# Shaping a minibinder against a DsrE family protein

The target is a DsrE family protein from Micrococcales, and the sequence used here may be a single domain of it.

Target sequence: MSEQNKIAVVIYEPASGDISRVYRGLKTAAEFVEAGDDVAIVFDGSGVEALAALTDTSNPLHALLTSLKDDVRGACAYCATGHKVKDQLVAGGWPLLDQAAGEASIRDLVNEGRQVLNY

The binder is a helical miniprotein of 91 residues.

Starting sequence: SLKEEFMREKERRRRAKTEELLSRKNEPDFTEENVERMIREFFVELKEALREIADRMSPEDRREMYDHLDRYRDIMIMSFHLYIRLERRNQ

A model of the two together, with the target as the first chain:
């Protein structure tokens, strides 16, 4: 039997940037999910804006995001406040991550034995 | 500006199409092949609907806007393909 991969996809790319890069992060996560791997998706830094934009049902990546909902660990809490998307993310039901002094903990992802892929 | 007018009309029509596609997600013919065909047909119609605005642009700006549409179309198709595949695995 093949061993299961454990990976984290951390998305930093904002929605106003290249939507192809946000897509690439989600597509890569989907590839591992389809293979039965253990996937954690985290929106960090400016990437919290991408998550907020993708909650819009008319966003072309919205449907893909909803299919990956159970694989999304959450978004950085401090970053969500600073980028003024906290209320939108909470309303969308997205967890806010604060384990590293109010921010998402990338070290936790590594401690879980995950390879970390950054977007 | 002409780019802003183009993008505003593009977004209006694309948002309506995305909502239409998602409203049909539980229909038996909501397949990768059919959804791709519907998106491709929509972007053909969209280019035609935006042609009058695009024709008033410089050749460089017109090419930029059409390249944007092609890239957006491809991303939309690929995203719906993945959505459909992932939803089948969850059932």
């Amino acid at each position: 039997m093949s061993e299961q991969n454990k990976i984290a996809v951390v998305i930093y790319e904002p929605a106003s940037g290249d939507i192809s890069r946000v897509y690439r992060g989600l597509k890569t996560a989907a590839e591992f999910v389809e293979a039965g791997d253990d996937v954690a998706i985290v929106f960090d830094g400016s990437g919290v804006e991408a998550l907020a934009a993708l909650t819009d049902t008319s966003n072309p990546l919205h449907a893909l995001l909803t299919s990956l909902k159970d694989d999304v660990r959450g978004a950085c809490a401090y970053c969500a406040t600073g980028h003024k998307v906290k209320d939108q993310l909470v309303a969308g039901g997205w967890p806010l991550l604060d384990q590293a002094a109010g921010e998402a903990s990338i070290r936790d992802l590594v401690n879980e034995g995950r390879q970390v892929l950054n977007y | 500006s002409l780019k802003e007018e183009f993008m505003r009309e593009k977004e209006r029509r694309r948002r309506a199409k995305t909502e239409e596609l998602l409203s049909r997600k539980n229909e038996p013919d909501f397949t990768e092949e059919n959804v791709e065909r519907m998106i491709r047909e929509f972007f053909v119609e969209l280019k035609e609907a935006l042609r009058e605005i695009a024709d008033r642009m410089s050749p460089e700006d017109r090419r930029e806007m059409y390249d944007h549409l092609d890239r957006y179309r491809d991303i939309m198709i690929m995203s719906f393909h993945l959505y459909i595949r992932l939803e089948r695995r969850n059932q």

The site on the target has three neighboring parts. A loop from D56 to P60 offers an acid, hydroxyl groups and a proline ring. Beside it lies a largely nonpolar helical surface that includes I19, Y23, A30, L61, A63, L64 and L68, and at the edge of that surface are the polar E34 and S67. Helix 1 of the binder faces the loop, while helix 3 runs across the helical surface.

All structures and binding effects described here are computed predictions, not measurements. Each variant is made from the running best, initially the starting design, and is compared with it.

## Helix 3 and the target loop

The first variant combines M to I at position 76 with E to W at position 87, and the predicted effect is strongly unfavorable for binding. In the starting binder, M76 rests on target P60 and E87 hydrogen-bonds to target S67. The variant cannot be placed reliably on the target, so its new contacts are unknown. A branched isoleucine may fit poorly against the proline, or tryptophan may be too bulky for a polar spot. Neither replacement is kept.

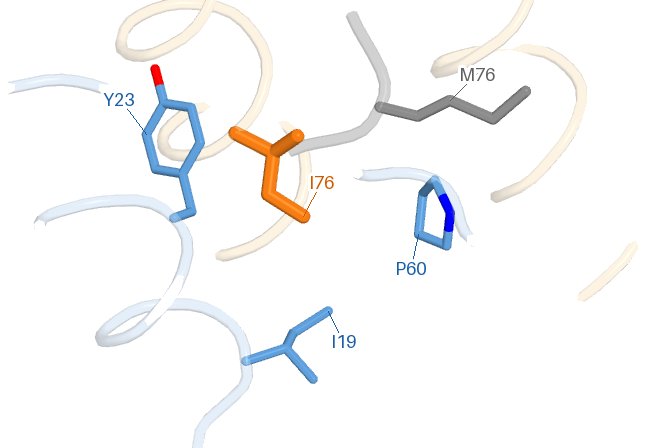
M to I at position 76, overlaid on the earlier pose near target I19, Y23 and P60, with the old side chain gray, the new one orange and target residues blue. Here and below, any dashes link polar atoms that lie close in one sampled model; only those that persist from model to model count as bonds in the text.

The binder with E to D at position 11 is predicted to outbind the running best by a wide margin. On helix 1, E11 has no steady partner, whereas D11 touches target S58. Nearby contacts shift along the loop: binder R15 and T18 both gain contact with target T57, and T18 hydrogen-bonds to its backbone. In exchange, R15 loses its hydrogen bond to target S58, T18 leaves that serine, and binder I75 leaves target S20. Helix 1 may be better seated, although these contacts do not fully explain so large a gain. D11 is carried forward.

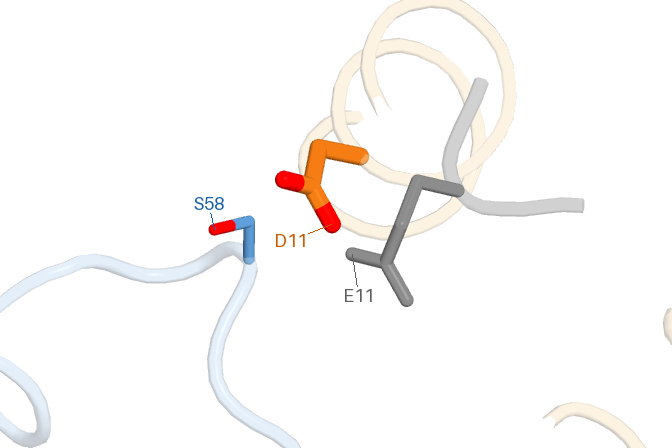
E to D at position 11, beside target S58.

It seems from the prediction that R to F at position 14 and R to I at position 89, placed together in the running best, are favorable to binding. Binder R14 hydrogen-bonds to the backbone of target S58 and touches P60. F14 gives up the bond and lies against both residues, plausibly because aromatic rings pair well with proline. On helix 3, R89 only grazes target V33, S67 and D71, while I89 leans on target E34, against which binder R85 stops packing. This variant alone cannot divide the credit, and both replacements are kept.

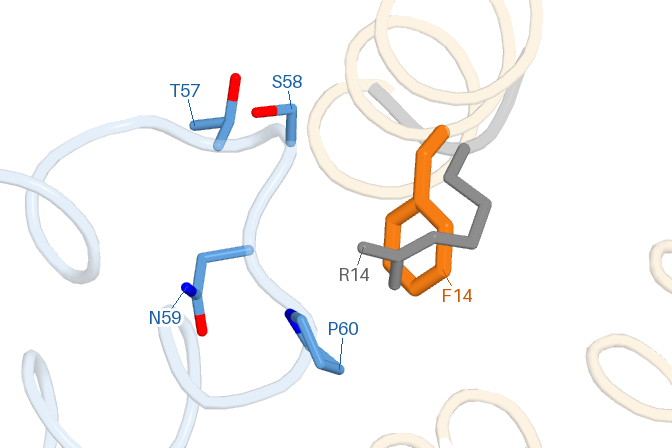
R to F at position 14, along target loop residues T57 to P60.

## The end of helix 3

Provided Y to F at position 83 is the only replacement, the binder's modelled grip on the target stays about the same. Both rings sit against target A63 and S67, suggesting that the tyrosine hydroxyl adds little. The running best retains Y83.

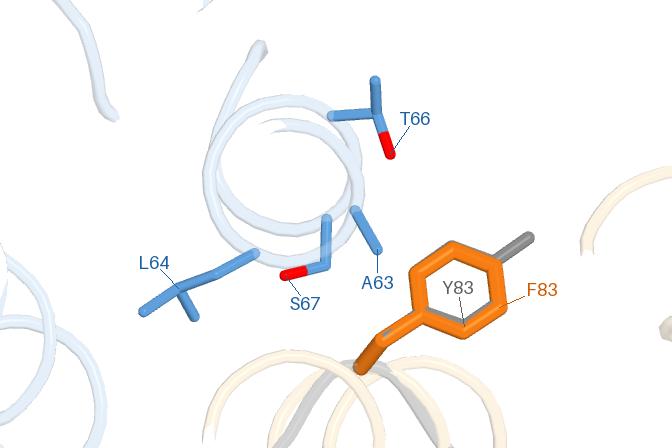
Y to F at position 83, near target A63, L64, T66 and S67.

Note that Y to F at position 83 together with I to R at position 89 is expected to leave the complex essentially unchanged. The ring keeps its partners, and R89 touches target E34 as isoleucine does, adding a hydrogen bond to its backbone. Since restoring arginine has no evident cost, F14 probably supplies most of the earlier paired gain. Neither replacement is adopted.

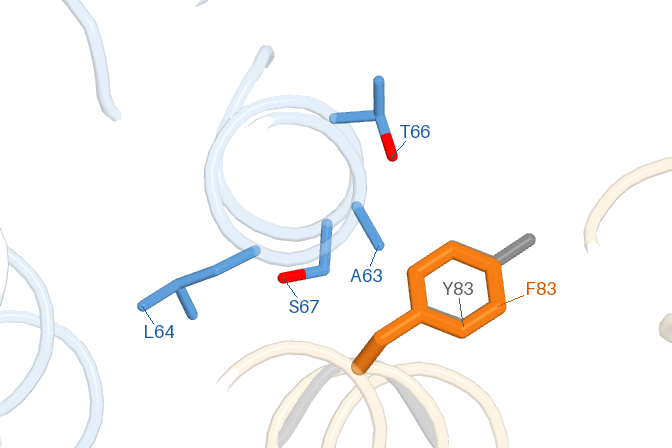
Y to F at position 83 in the paired variant, with target A63, L64, T66 and S67.

The change from I to V at position 89 is predicted to be neutral for binding. Valine is one carbon smaller but still reaches target E34, so this position appears undemanding about size. I89 stays.

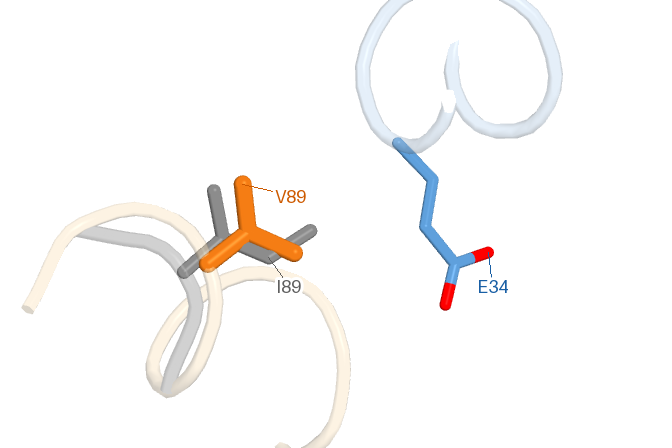
I to V at position 89, next to target E34.

## The nonpolar surface and its flanks

For R to S at position 15 with L to Y at position 86, the computed effect is unfavorable for binding. Binder R15 forms a salt bridge with target D56. Serine stays against target T57 and S58 and hydrogen-bonds to T57, but cannot supply the charge pair. Binder L86 nestles among target A30, V33, E34, S67 and L68. Tyrosine loses A30 and E34 and reaches out to hydrogen-bond with target D71. The new bonds apparently fail to repay the losses, and the pair is dropped.

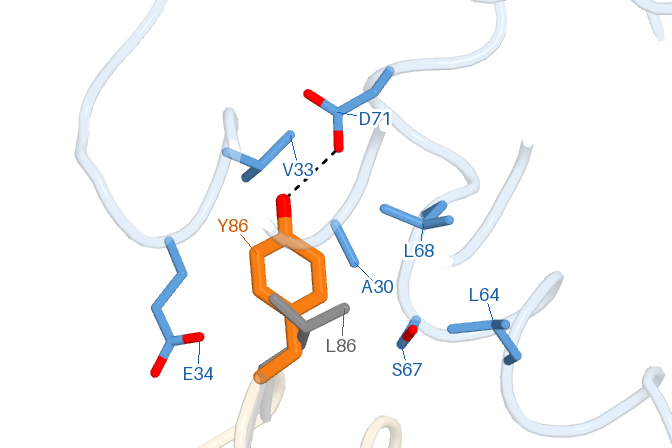
L to Y at position 86, among target A30, V33, E34, S67, L68 and D71.

The binder with I to W at position 75 and L to K at position 82 is predicted to fall far short of the running best. I75 fits against target I19, P60 and L61, while L82 meets target K27 and L64. No dependable bound arrangement emerges for the variant. Tryptophan may overcrowd the first patch, and lysine would bring a positive charge beside a target lysine and leucine. Either could be responsible, and neither is kept.

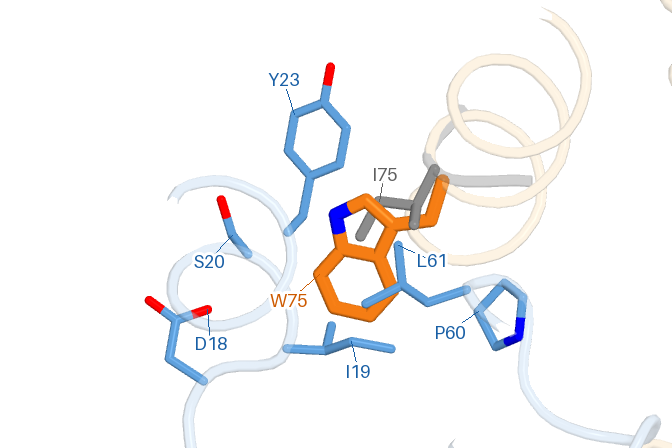
I to W at position 75, overlaid on the earlier pose near target I19, Y23, P60 and L61.

In the model, Y to F at position 72 and L to H at position 86 together seem highly unfavorable to binding. F72 preserves the tyrosine's contacts with target I19 and P60. H86 keeps only target V33 and S67, losing A30, E34 and L68. A polar ring in a mostly nonpolar hollow is the likelier cause, though the loss of the tyrosine hydroxyl is not tested separately. The running best stands.

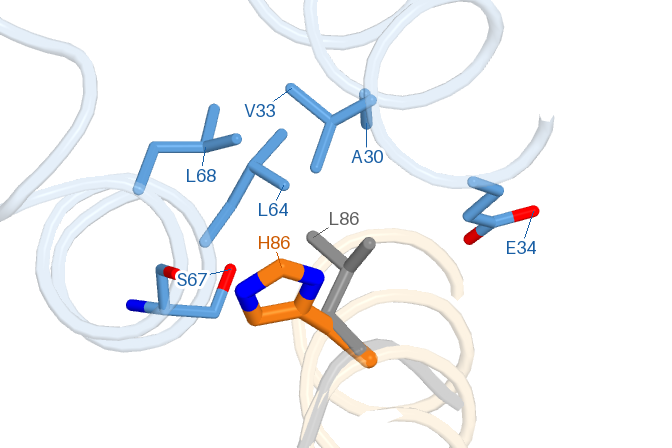
L to H at position 86, among target A30, V33, E34, S67 and L68.

With D to R at position 11 and Y to F at position 83 present, the binder's hold is expected to stay much as it is. R11 touches target S58 just as aspartate does, and F83 again meets target A63 and S67. A long, positive side chain thus seems acceptable at position 11, so neither charge nor shortness alone explains aspartate's advantage over glutamate. D11 and Y83 remain.

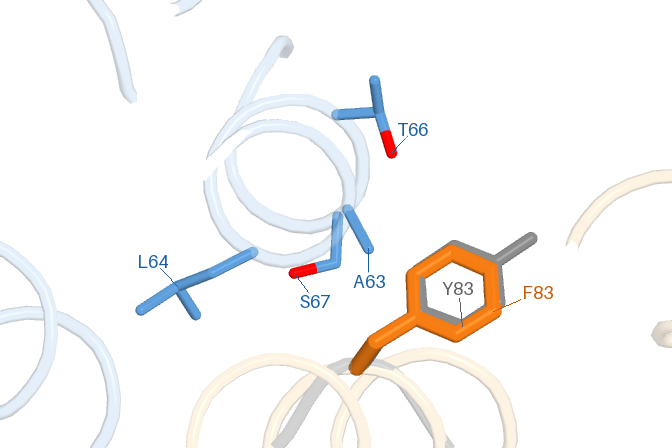
Y to F at position 83, facing target A63, L64, T66 and S67.

Note that R to L at position 15 with L to I at position 86 is expected to weaken the complex. L15 retains only target S58, losing T57 and the salt bridge to D56, and binder E19 also loses its hydrogen bond to target T57. I86 keeps target A30, S67 and L68 but misses V33 and E34. Leucine and isoleucine are the same size, so the position of the branch may matter here, although the lost salt bridge could equally explain the result. Both are discarded.

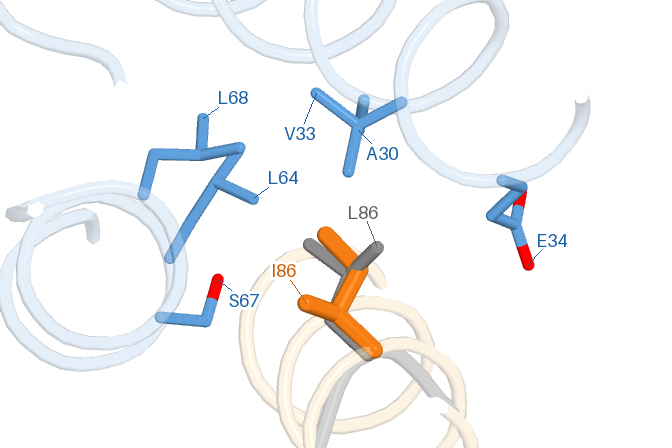
L to I at position 86, surrounded by target A30, V33, E34, S67 and L68.

The combined change of M to G at position 78 and N to K at position 90 is predicted to help binding. M78 lies on target Y23, which glycine hardly reaches, but binder I75 now picks up that ring. Where N90 only brushes target S67, the longer lysine donates a hydrogen bond to its backbone. Packing against target E34 also passes from binder L86 to R85. The gain could come from the new bond, from helix 3 settling differently without the methionine, or from both. The pair joins the running best.

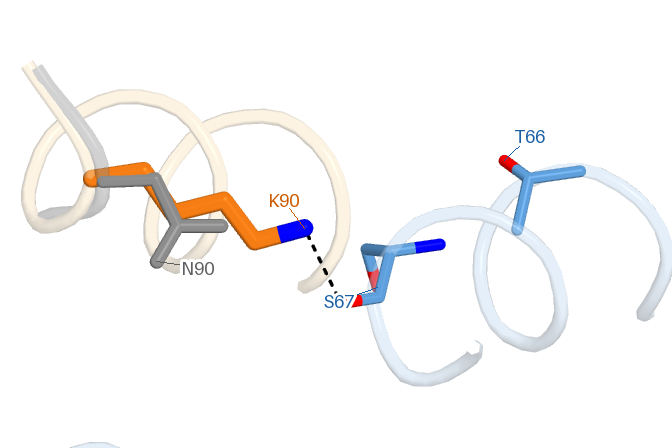
N to K at position 90, near target T66 and S67.

## Helix 1 against the loop

For D to G at position 11 with R to Y at position 15, the predicted effect on binding is unfavorable. Glycine all but loses the aspartate's contact with target S58. Tyrosine covers target T57 and S58 as arginine does but makes no salt bridge to D56, and the hydrogen bond from binder E19 to target T57 disappears. Covering the loop may be a poor substitute for these polar links, and glycine may also loosen the helix. Neither is retained.

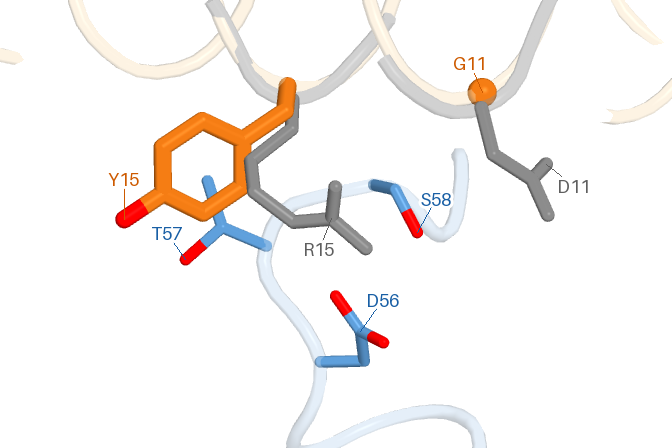
R to Y at position 15 and D to G at position 11, opposite target D56, T57 and S58.

The binder with R to V at position 15 and F to V at position 80 is computed to bind far less well than the running best. V15 touches only target S58, so the bridge to D56 is gone, and binder E19 again lets go of target T57. On helix 3, F80 rests on target A63, whereas the smaller valine finds no lasting contact. Losing support on both helices may explain the size of the drop. The pair is set aside.

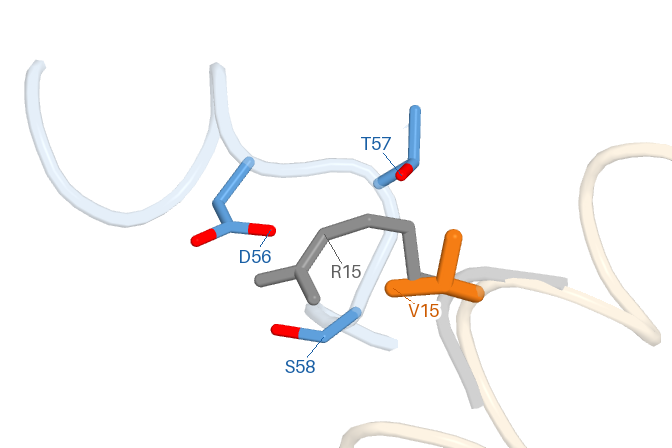
R to V at position 15, opposite target D56, T57 and S58.

## Along the face of helix 3

It seems that I to V at position 75 and K to R at position 90, taken together, are inconsequential for predicted binding. Valine keeps target I19, Y23, P60 and L61 and loses only S20. Arginine preserves the backbone bond to target S67 and adds a salt bridge with target D71. Both effects may be small, or they may cancel. I75 and K90 stay.

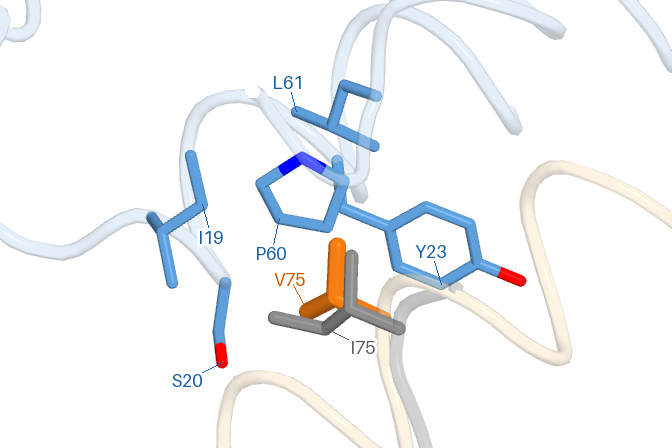
I to V at position 75, among target I19, S20, Y23, P60 and L61.

With I to R at position 89 present on its own, the binder's modelled hold remains about level. Both side chains touch target E34, and arginine adds a hydrogen bond to the backbone of target V33, while binder L86 loses target A30. A bond at the rim competes with water and may bring little net benefit. I89 is retained.

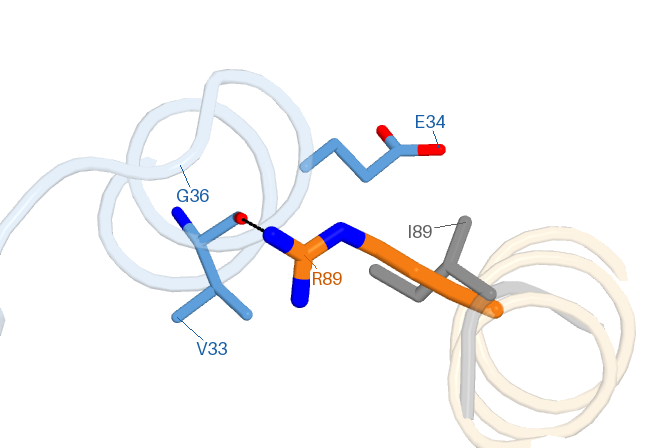
I to R at position 89, near target V33, E34 and G36.

Note that L to R at position 82 is expected to weaken the complex. Leucine contacts target K27, A30 and L64. Arginine keeps the latter two and forms a salt bridge with target E34, but binder R85 loses its own bridge to that acid. One bridge merely replaces another, probably at the cost of putting a charge on a nonpolar patch near target K27. L82 stays.

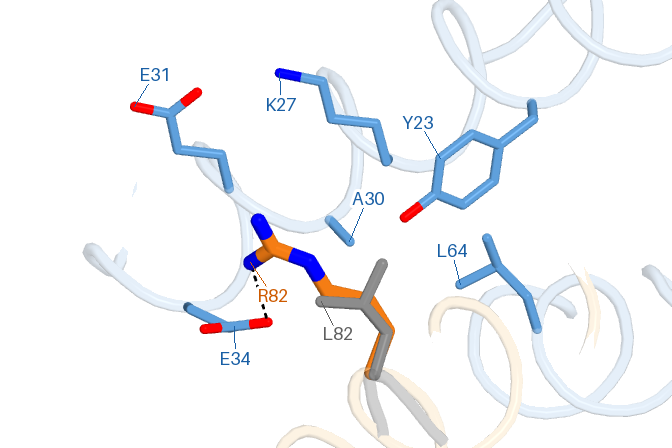
L to R at position 82, with target Y23, K27, A30, E34 and L64.

## The whole interface

The best design overall carries D11, F14, G78, I89 and K90, and is predicted to bind far better than the start.

Final sequence: SLKEEFMREKDRRFRAKTEELLSRKNEPDFTEENVERMIREFFVELKEALREIADRMSPEDRREMYDHLDRYRDIMIGSFHLYIRLERIKQ

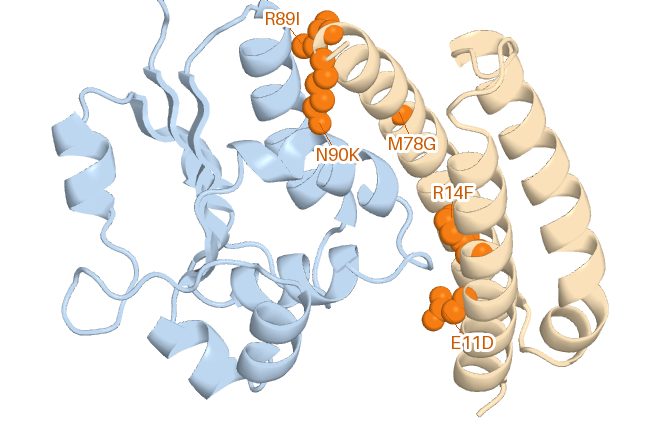
The final complex, with the target pale blue, the binder pale orange and side chains that differ from the start as orange spheres.

At the target loop, the predictions favor a mix of packing and polar links: binder F14 against target S58 and P60, binder R15 paired with target D56, and binder T18 and E19 hydrogen-bonded to target T57. Every variant lacking R15 fares worse, although each has a second replacement. At position 11, aspartate is strongly preferred to glutamate, and arginine appears to serve about as well.

On helix 3, the predictions favor medium-sized aliphatic side chains at positions 75, 82 and 86, supported by Y72, M76, F80 and an aromatic ring at 83, with R85 paired to target E34. Glycine at 78 and lysine at 90 are favored as a pair, while position 89 accepts isoleucine, valine or arginine.

The predictions disfavor a positive charge at position 82. From paired replacements only, they also argue against tryptophan at 75 or 87, isoleucine at 76, valine at 80, and tyrosine, histidine or isoleucine at 86. Overall, they favor preserving the nonpolar fit and the salt bridge to target D56 over adding polar contacts at their expense.